Mutating a minibinder against a bacterial rhamnogalacturonan lyase domain-containing protein

Target sequence: MSLLLLLFLHIAARGGDIRGQVHFASPAQEEEISIPRYTTRPAPKMGMTASHSVRAVVYIADAFPDSNFAIPRVNPILDQRNEQFVPYILPVLVGSTVDFPNNDRVYHNVFSFSAAKTFDLGKYPTKTSKSVLFDRPGVVSVYCEIHSHMNAFILVLPNPYFCSIKEDGTFLIRAVPQGTFTLAVFAGRGLTTERKVTVPATGQVTLDISL

Starting binder: MSKKQKKILAKLKREKDPDKVFEYLKEQLKKEIKTKSFKEVKKGYLKLLKIAKENGVEIPEDLLMRITDYILEKL

Backbone model:
């Protein structure tokens, strides 16, 4: 077998796509994503937080210990504008640096107590930015001291096989290696689900996921 | 590590019920909130979390969120 044929076979075995749609049980459940169930804090206003970007992330939960994944050249951004974090859920590859620009009209104090990343950026003025390296997988809950009802999540993932759902709930994860994996959905505090998915060597697998 | 921090750490190692851990930490924070600003409470809690991590104490994310909610509510 020629060397060129072997090279071609390696390229042809890149994996399959995972596509489908995430369904929420009701519109009220989507709005309740941002409402703490076991807190005495006032709930955020409905509608203003529930529709502000990524409502869920679909991802492969498995580790790929024999793979090295390139960190994207452009840093992910967790923006601060109109007294909200944008997006509500920011998926990033472990090893990523996230930028926290202040595009609001006030000082922000951005912090997290999460085990995956504990940090406090202090106060910084509008039109400035700070950055944080996320080198451990896990869920990072991000808060603003000034707007105590604001929170967001940074989902730090050990592989690049993830996708933020679109507004219609659709998702597409490309070029996943052949195999059987745990496909997970994270939609905020207490809103997660997992299922097994078998990815073909080429082509796609389609599934619908209910939260 | 202060005497107070050692006492809290020992409690976190012994108690596995997340609701009991939350009530214990909430009680400790009540004492801090009486005399300290948000900035001071946050700094002290960050130090406690660092010490807990260094001593192998794992605090679940939901518990950390409950405590953060409490701090933000009171300050």
């Amino acid at each position: 077998m020629s060397l060129l044929l072997l090279l071609f076979l390696h390229i042809a075995a890149r994996g399959g796509d995972i596509r489908g749609q995430v369904h929420f049980a009701s519109p009220a459940q989507e709005e309740e994503i941002s409402i703490p169930r076991y807190t005495t804090r006032p709930a955020p206003k409905m509608g203003m937080t529930a529709s502000h970007s990524v409502r869920a992330v679909v991802y492969i939960a498995d580790a790929f210990p024999d793979s090295n994944f390139a960190i994207p050249r452009v840093n992910p951004i967790l923006d601060q504008r109109n007294e909200q974090f944008v997006p509500y859920i920011l998926p990033v590859l472990v090893g990523s640096t996230v930028d926290f620009p202040n595009n609001d009209r006030v000082y922000h104090n951005v912090f997290s107590f999460s085990a995956a990343k504990t940090f406090d950026l202090g106060k910084y003025p509008t039109k400035t930015s700070k950055s944080v390296l996320f080198d451990r997988p896990g869920v990072v809950s991000v808060y603003c001291e000034i707007h105590s009802h604001m929170n967001a999540f940074i989902l730090v993932l050990p592989n690049p096989y993830f996708c933020s759902i679109k507004e219609d709930g659709t998702f597409l994860i490309r070029a996943v290696p052949q195999g059987t994996f745990t496909l997970a959905v994270f939609a905020g505090r207490g809103l997660t689900t997992e299922r097994k998915v078998t990815v073909p060597a080429t082509g796609q697998v389609t599934l619908d996921i209910s939260l | 590590m202060s005497k107070k921090q050692k006492k809290i750490l020992a409690k976190l190692k012994r108690e596995k019920d997340p609701d009991k851990v939350f009530e214990y930490l909430k009680e400790q924070l009540k004492k801090e909130i009486k005399t300290k600003s948000f900035k001071e409470v946050k700094k002290g809690y960050l130090k406690l979390l660092k010490i807990a991590k260094e001593n192998g104490v794992e605090i679940p994310e939901d518990l950390l969120m409950r405590i953060t909610d409490y701090i933000l509510e009171k300050l």

All structures and mutation effects here are computed predictions, not measurements.

Candidate 1. Binder Glu61, in helix 4, hydrogen-bonds to target Ser114 and Ser141, including the Ser141 backbone. Would p.Glu61Gln change predicted binding relative to the starting design? Result: yes, it weakens. Glutamine still bonds to both serines but trades the Ser141 backbone for that of Val139. A carboxylate, which only accepts hydrogen bonds, probably suits this site better.

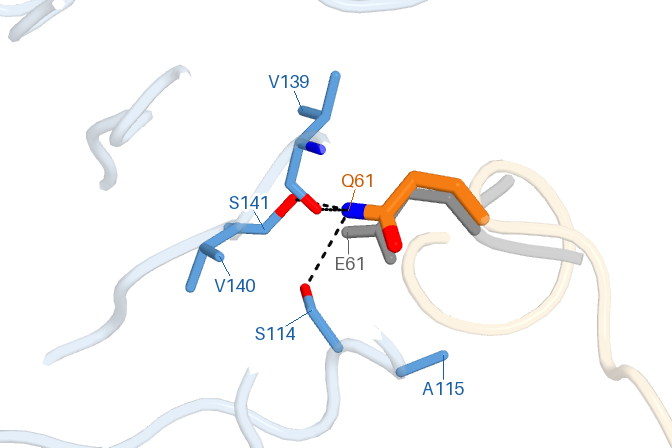
The p.Glu61Gln mutation (old side chain gray, new orange) beside target Ser114, Val139 and Ser141 (blue). In every panel, a dashed line is a polar contact in that particular model; the text goes by what most predictions agree on, which may be fewer bonds.

Candidate 2. Binder Asp69, in helix 4, touches target Thr39 and forms a salt bridge with Arg189. Does p.Asp69Glu tighten or loosen the modelled complex? Result: it tightens it, becoming the running best. Glutamate keeps the bridge, contacts target Tyr38 and Tyr143, and hydrogen-bonds to the latter. Its extra reach likely helps.

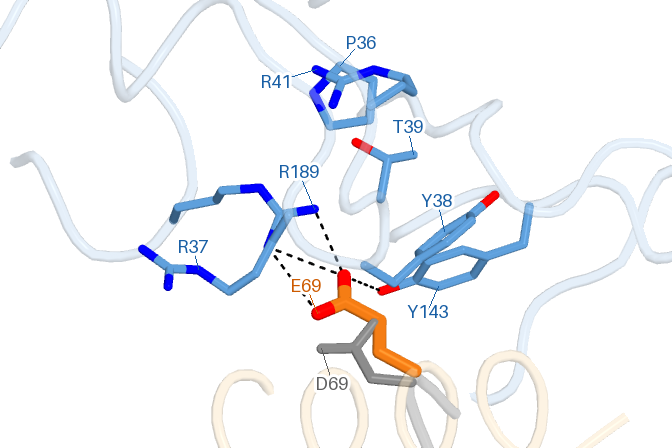
The p.Asp69Glu mutation with target Tyr38, Thr39, Tyr143 and Arg189.

Candidate 3. Binder Glu61 bonds to the target serines and now also touches Val139. Does p.Glu61Lys raise, lower or preserve predicted binding? Result: it lowers it sharply. No reliable arrangement of the complex emerges, so new contacts are unknown. Lysine's charged amine cannot accept hydrogen bonds, which may explain the loss.

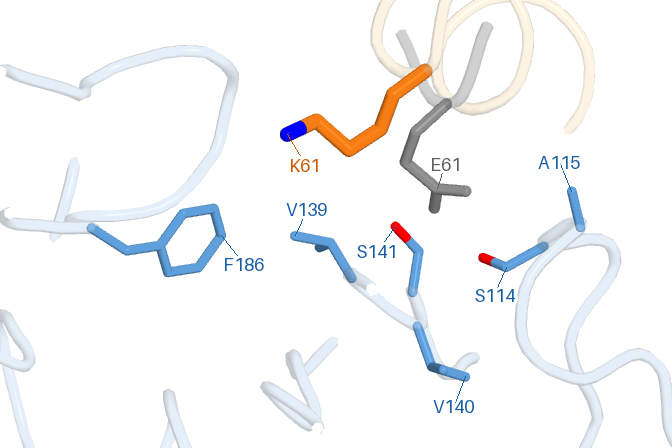
The p.Glu61Lys mutation with target Ser114, Val139 and Ser141.

Candidate 4. Would p.Glu61Tyr, replacing the same serine-bonded glutamate, alter predicted binding? Result: yes, it becomes much weaker. Tyrosine lies against target Val139, Phe153 and Phe186 and bonds to the Gly190 backbone. These contacts apparently cannot replace the lost serine bonds.

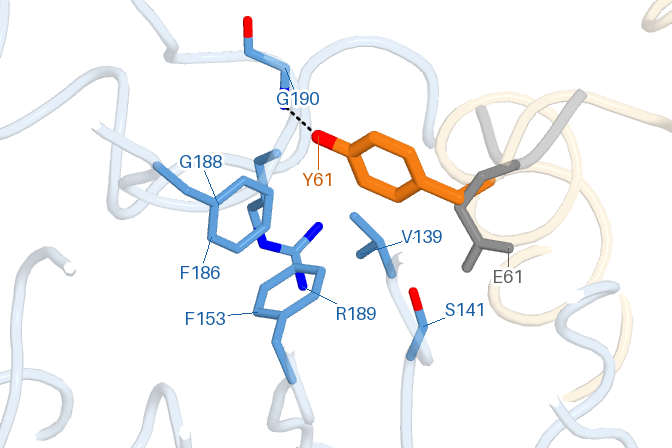
The p.Glu61Tyr mutation with target Val139, Phe153, Phe186 and Gly190.

Candidate 5. Binder Lys42, in helix 3, lies along target Phe111 and Phe113 and pairs with the acids Asp120 and Glu145. In the model, does p.Lys42Val tighten or loosen the complex? Result: it loosens it. Valine touches only Phe113, and binder Glu69 loses target Tyr143. A short, neutral side chain cannot form the salt bridges, the likely cost.

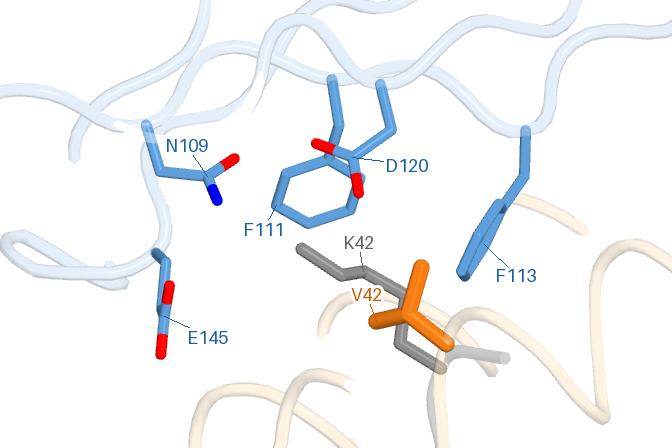
The p.Lys42Val mutation with target Phe111, Phe113, Asp120 and Glu145.

Candidate 6. Binder Thr68, in helix 4, rests against target Phe111, Phe113 and Tyr143. Does p.Thr68Val raise, lower or preserve computed binding? Result: it roughly preserves it, and threonine stays. Similarly shaped valine meets the same rings, suggesting that size matters more than the hydroxyl.

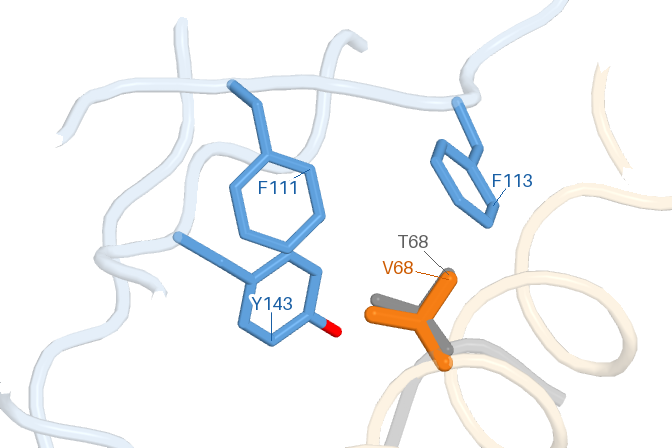
The p.Thr68Val mutation with target Phe111, Phe113 and Tyr143.

Candidate 7. Binder Leu75, the last residue, makes no lasting target contact. Would p.Leu75Ala bind differently from the running best in the prediction? Result: no, essentially no differently, and leucine stays. Alanine also stays clear of the target, so this side chain probably contributes little.

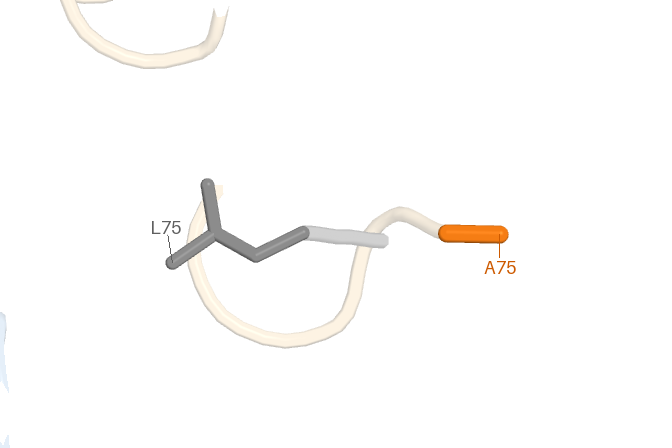
The p.Leu75Ala mutation, with the old binder laid onto the new pose and no target residue close enough to draw.

Candidate 8. Binder Leu64, in helix 4, leans on target Ser114. Does p.Leu64Asn tighten or loosen the computed complex? Result: it tightens it and joins p.Asp69Glu in the running best. Asparagine hydrogen-bonds to Ser114 and touches Phe113, while binder Glu58 reaches target Ala115. An amide plausibly suits the serine hydroxyl better than a hydrocarbon does.

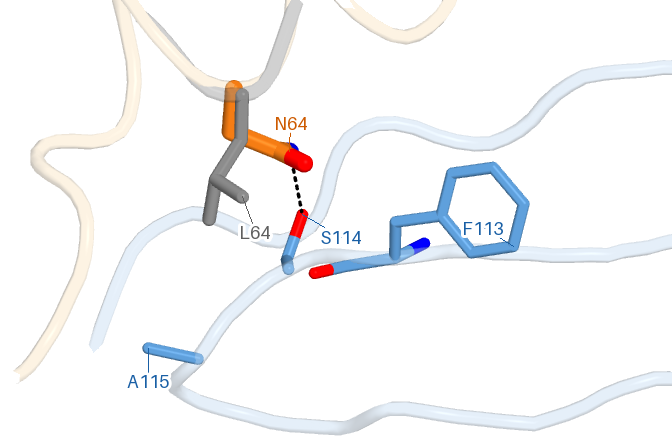
The p.Leu64Asn mutation with target Phe113, Ser114 and Ala115.

Candidate 9. Binder Met65, in helix 4, stretches across target Ser141, Phe153 and Arg189. Is predicted binding raised, lowered or preserved by p.Met65Ser? Result: it is greatly lowered. Serine bonds to Ser141 and touches Arg189 but misses Phe153, and binder Asn64 loses its bond to target Ser114. The new hydrogen bond seems a poor exchange for methionine's nonpolar bulk.

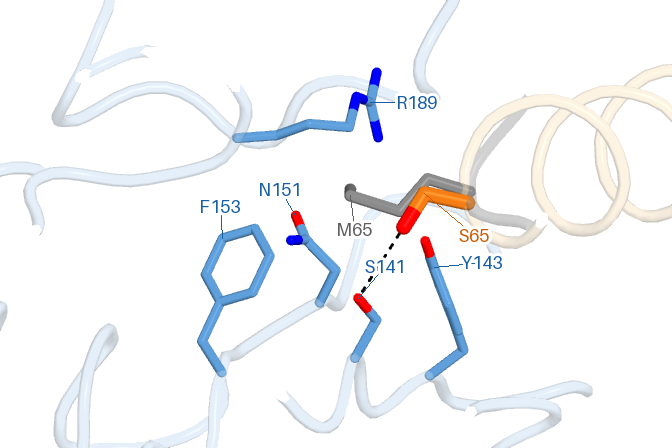
The p.Met65Ser mutation with target Ser141, Phe153 and Arg189.

Candidate 10. Binder Glu40, in helix 3, has no consistent partner on the target. Would p.Glu40Lys change predicted binding? Result: yes, it strengthens, and the mutation enters the running best. Lysine has no partner either, so contacts do not explain the gain.

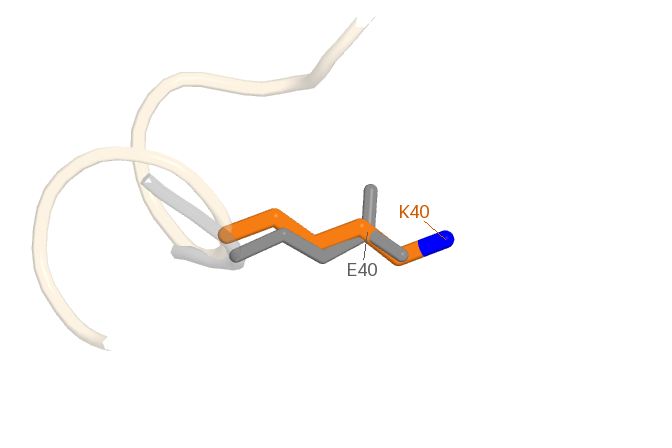
The p.Glu40Lys mutation, with no target residue close enough to draw.

Candidate 11. Binder Lys42 spans target Phe111 and Phe113 and bridges to Asp120 and Glu145. Does p.Lys42Arg tighten or loosen the modelled complex? Result: it loosens it greatly. Arginine keeps all these partners, although binder Lys53 loses a bond to the target Ala115 backbone. The contacts hardly explain so large a drop; perhaps the broad guanidinium group fits less well than lysine's compact amine.

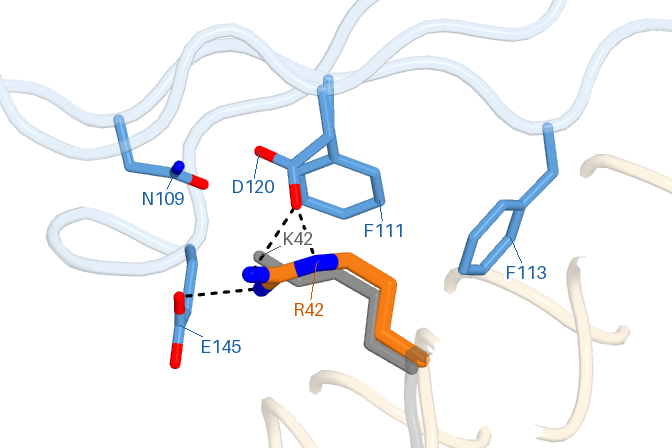
The p.Lys42Arg mutation with target Phe111, Phe113, Asp120 and Glu145.

Candidate 12. Binder Leu49, in helix 3, sits against target Phe113. Does p.Leu49Lys raise, lower or preserve expected binding? Result: it lowers it. Lysine bonds to the Phe113 backbone instead of packing against the residue, and binder Glu58 loses a salt bridge with target Arg136. The aromatic ring probably prefers leucine's nonpolar cover.

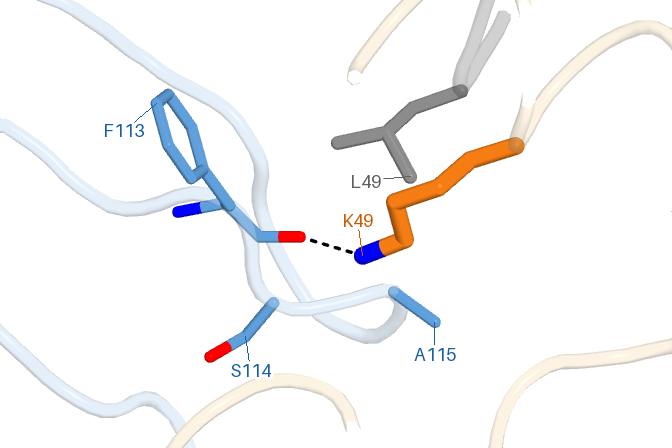
The p.Leu49Lys mutation with target Phe113, Ser114 and Ala115.

Candidate 13. Binder Gly44, in helix 3, makes no regular target contact. Would p.Gly44Ala bind differently from the running best in the model? Result: yes, more weakly. Alanine makes none either, but binder Lys53, Glu58 and Asn64 lose polar links to the target. Alanine normally favors helices, yet here its methyl may disturb the binder's own packing.

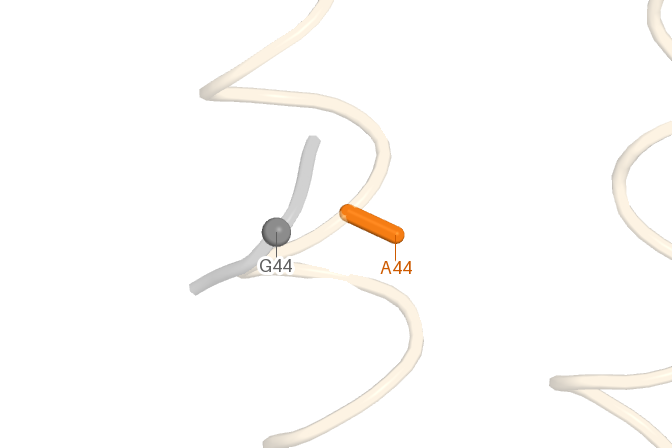
The p.Gly44Ala mutation, with no target residue within drawing range.

Candidate 14. Binder Ala52, also in helix 3, does not reliably touch the target. Does p.Ala52Leu tighten or loosen the predicted complex? Result: it tightens it and is added to the running best. Leucine also stays off the target, while binder Phe38 regains target Phe111 and binder Lys53 loses target Ala115. Similar shifts accompany losing candidates, so the cause is unclear; better internal packing is possible.

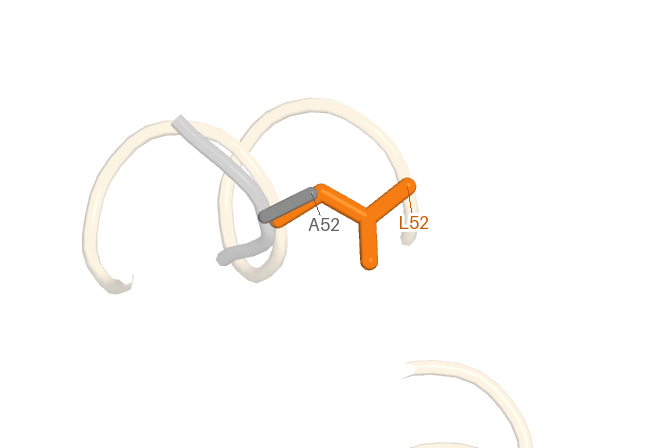
The p.Ala52Leu mutation, with no target residue near enough to show.

Candidate 15. Binder Leu49 still covers target Phe113. Does p.Leu49Tyr raise, lower or preserve modelled binding? Result: it lowers it sharply. Tyrosine leaves Phe113 for Ala115, bonding to its backbone, while binder Glu58 loses target Ala115 and binder Asn64 its bond to target Ser114. As with lysine, a backbone bond seems not to repay the lost packing, and the bulky ring may crowd its neighbors.

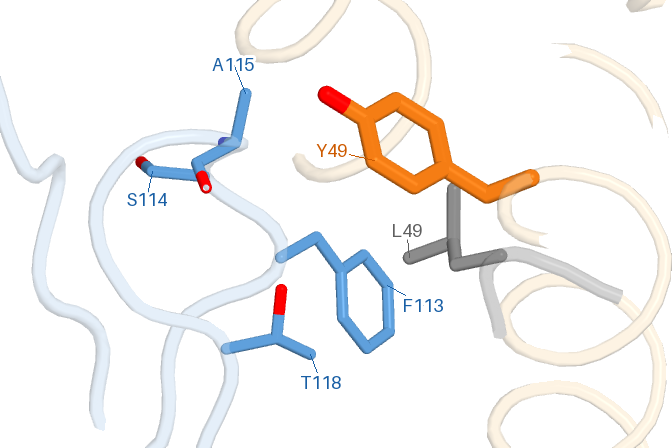
The p.Leu49Tyr mutation with target Phe113, Ser114 and Ala115.

Candidate 16. Binder Thr68 nestles among target Phe111, Phe113 and Tyr143. Would p.Thr68Ile alter predicted binding? Result: yes, it weakens. Isoleucine meets the same rings, but binder Phe38 loses target Phe111, and binder Lys42 loses its hydrogen bond to target Asn109 and its packing against Asp120. Since valine is tolerated, the extra carbon probably overfills the space.

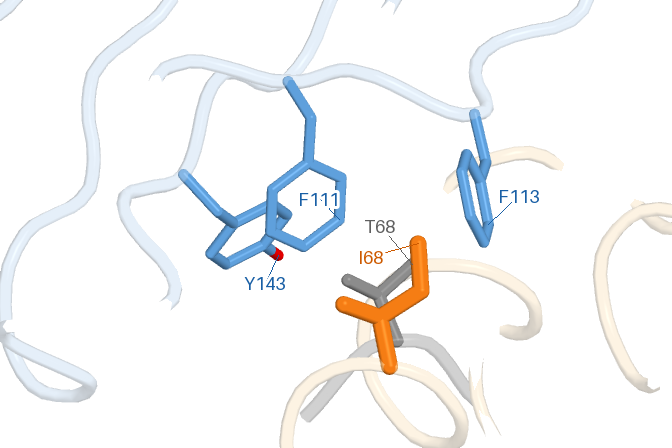
The p.Thr68Ile mutation with target Phe111, Phe113 and Tyr143.

Candidate 17. Binder Met65 contacts target Ser141, Phe153 and Arg189. In the model, does p.Met65Ala tighten or loosen the complex? Result: it loosens it greatly. Alanine retains only Arg189, and binder Glu61, Asn64 and Thr68 also give up contacts. As with serine, a short side chain likely leaves this patch unfilled.

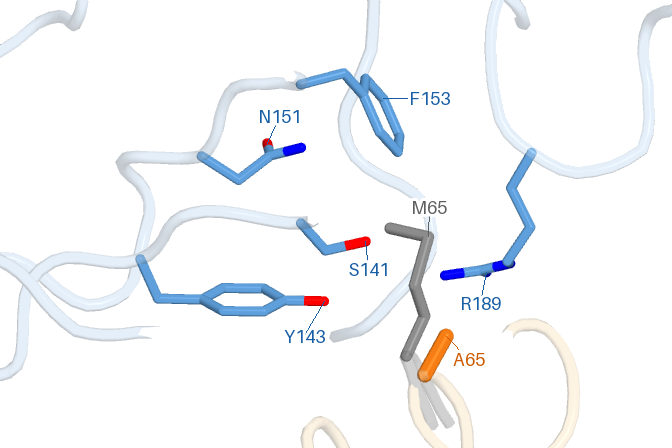
The p.Met65Ala mutation with target Ser141, Phe153 and Arg189.

The best design overall is candidate 14, carrying p.Glu40Lys, p.Ala52Leu, p.Leu64Asn and p.Asp69Glu. It is predicted to bind far better than the starting design, with a confidently modelled interface.

Final binder: MSKKQKKILAKLKREKDPDKVFEYLKEQLKKEIKTKSFKKVKKGYLKLLKILKENGVEIPEDLNMRITEYILEKL

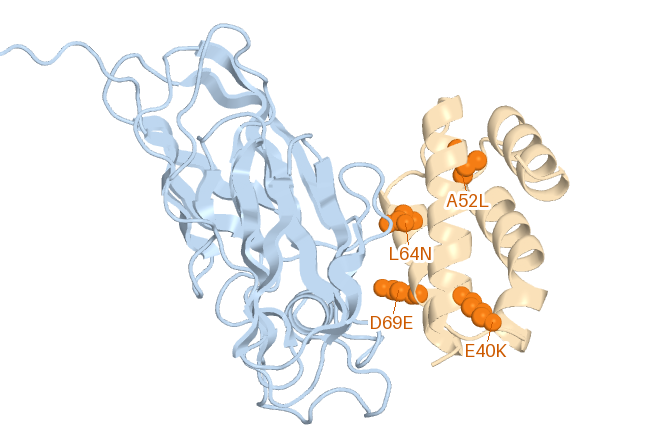
The whole final complex, with the target pale blue, the binder pale orange and the changed side chains as orange spheres.

The predictions favor a binder that covers target Phe111, Phe113 and Tyr143 with closely fitted side chains. Binder Leu49 and a small, branched threonine or valine at 68 serve this aromatic patch, alongside the untested Phe38, Tyr45, Leu46 and Leu72. Binder position 65 favors long, nonpolar methionine, which reaches target Phe153.

Around this patch, the predictions favor specific polar partners: lysine at binder position 42 for target Asp120 and Glu145, glutamate at 61 for Ser114 and Ser141, asparagine at 64 for Ser114, and glutamate at 69 for Tyr143 and Arg189. Away from the target, they prefer binder Lys40, Gly44 and Leu52, for uncertain reasons.

The binder changes to avoid, by these predictions, are removing the acid at 61, shortening 65, enlarging 68, and putting lysine or tyrosine at 49. Position 42 tolerates neither valine nor arginine, so even a swap that keeps the charge needs checking.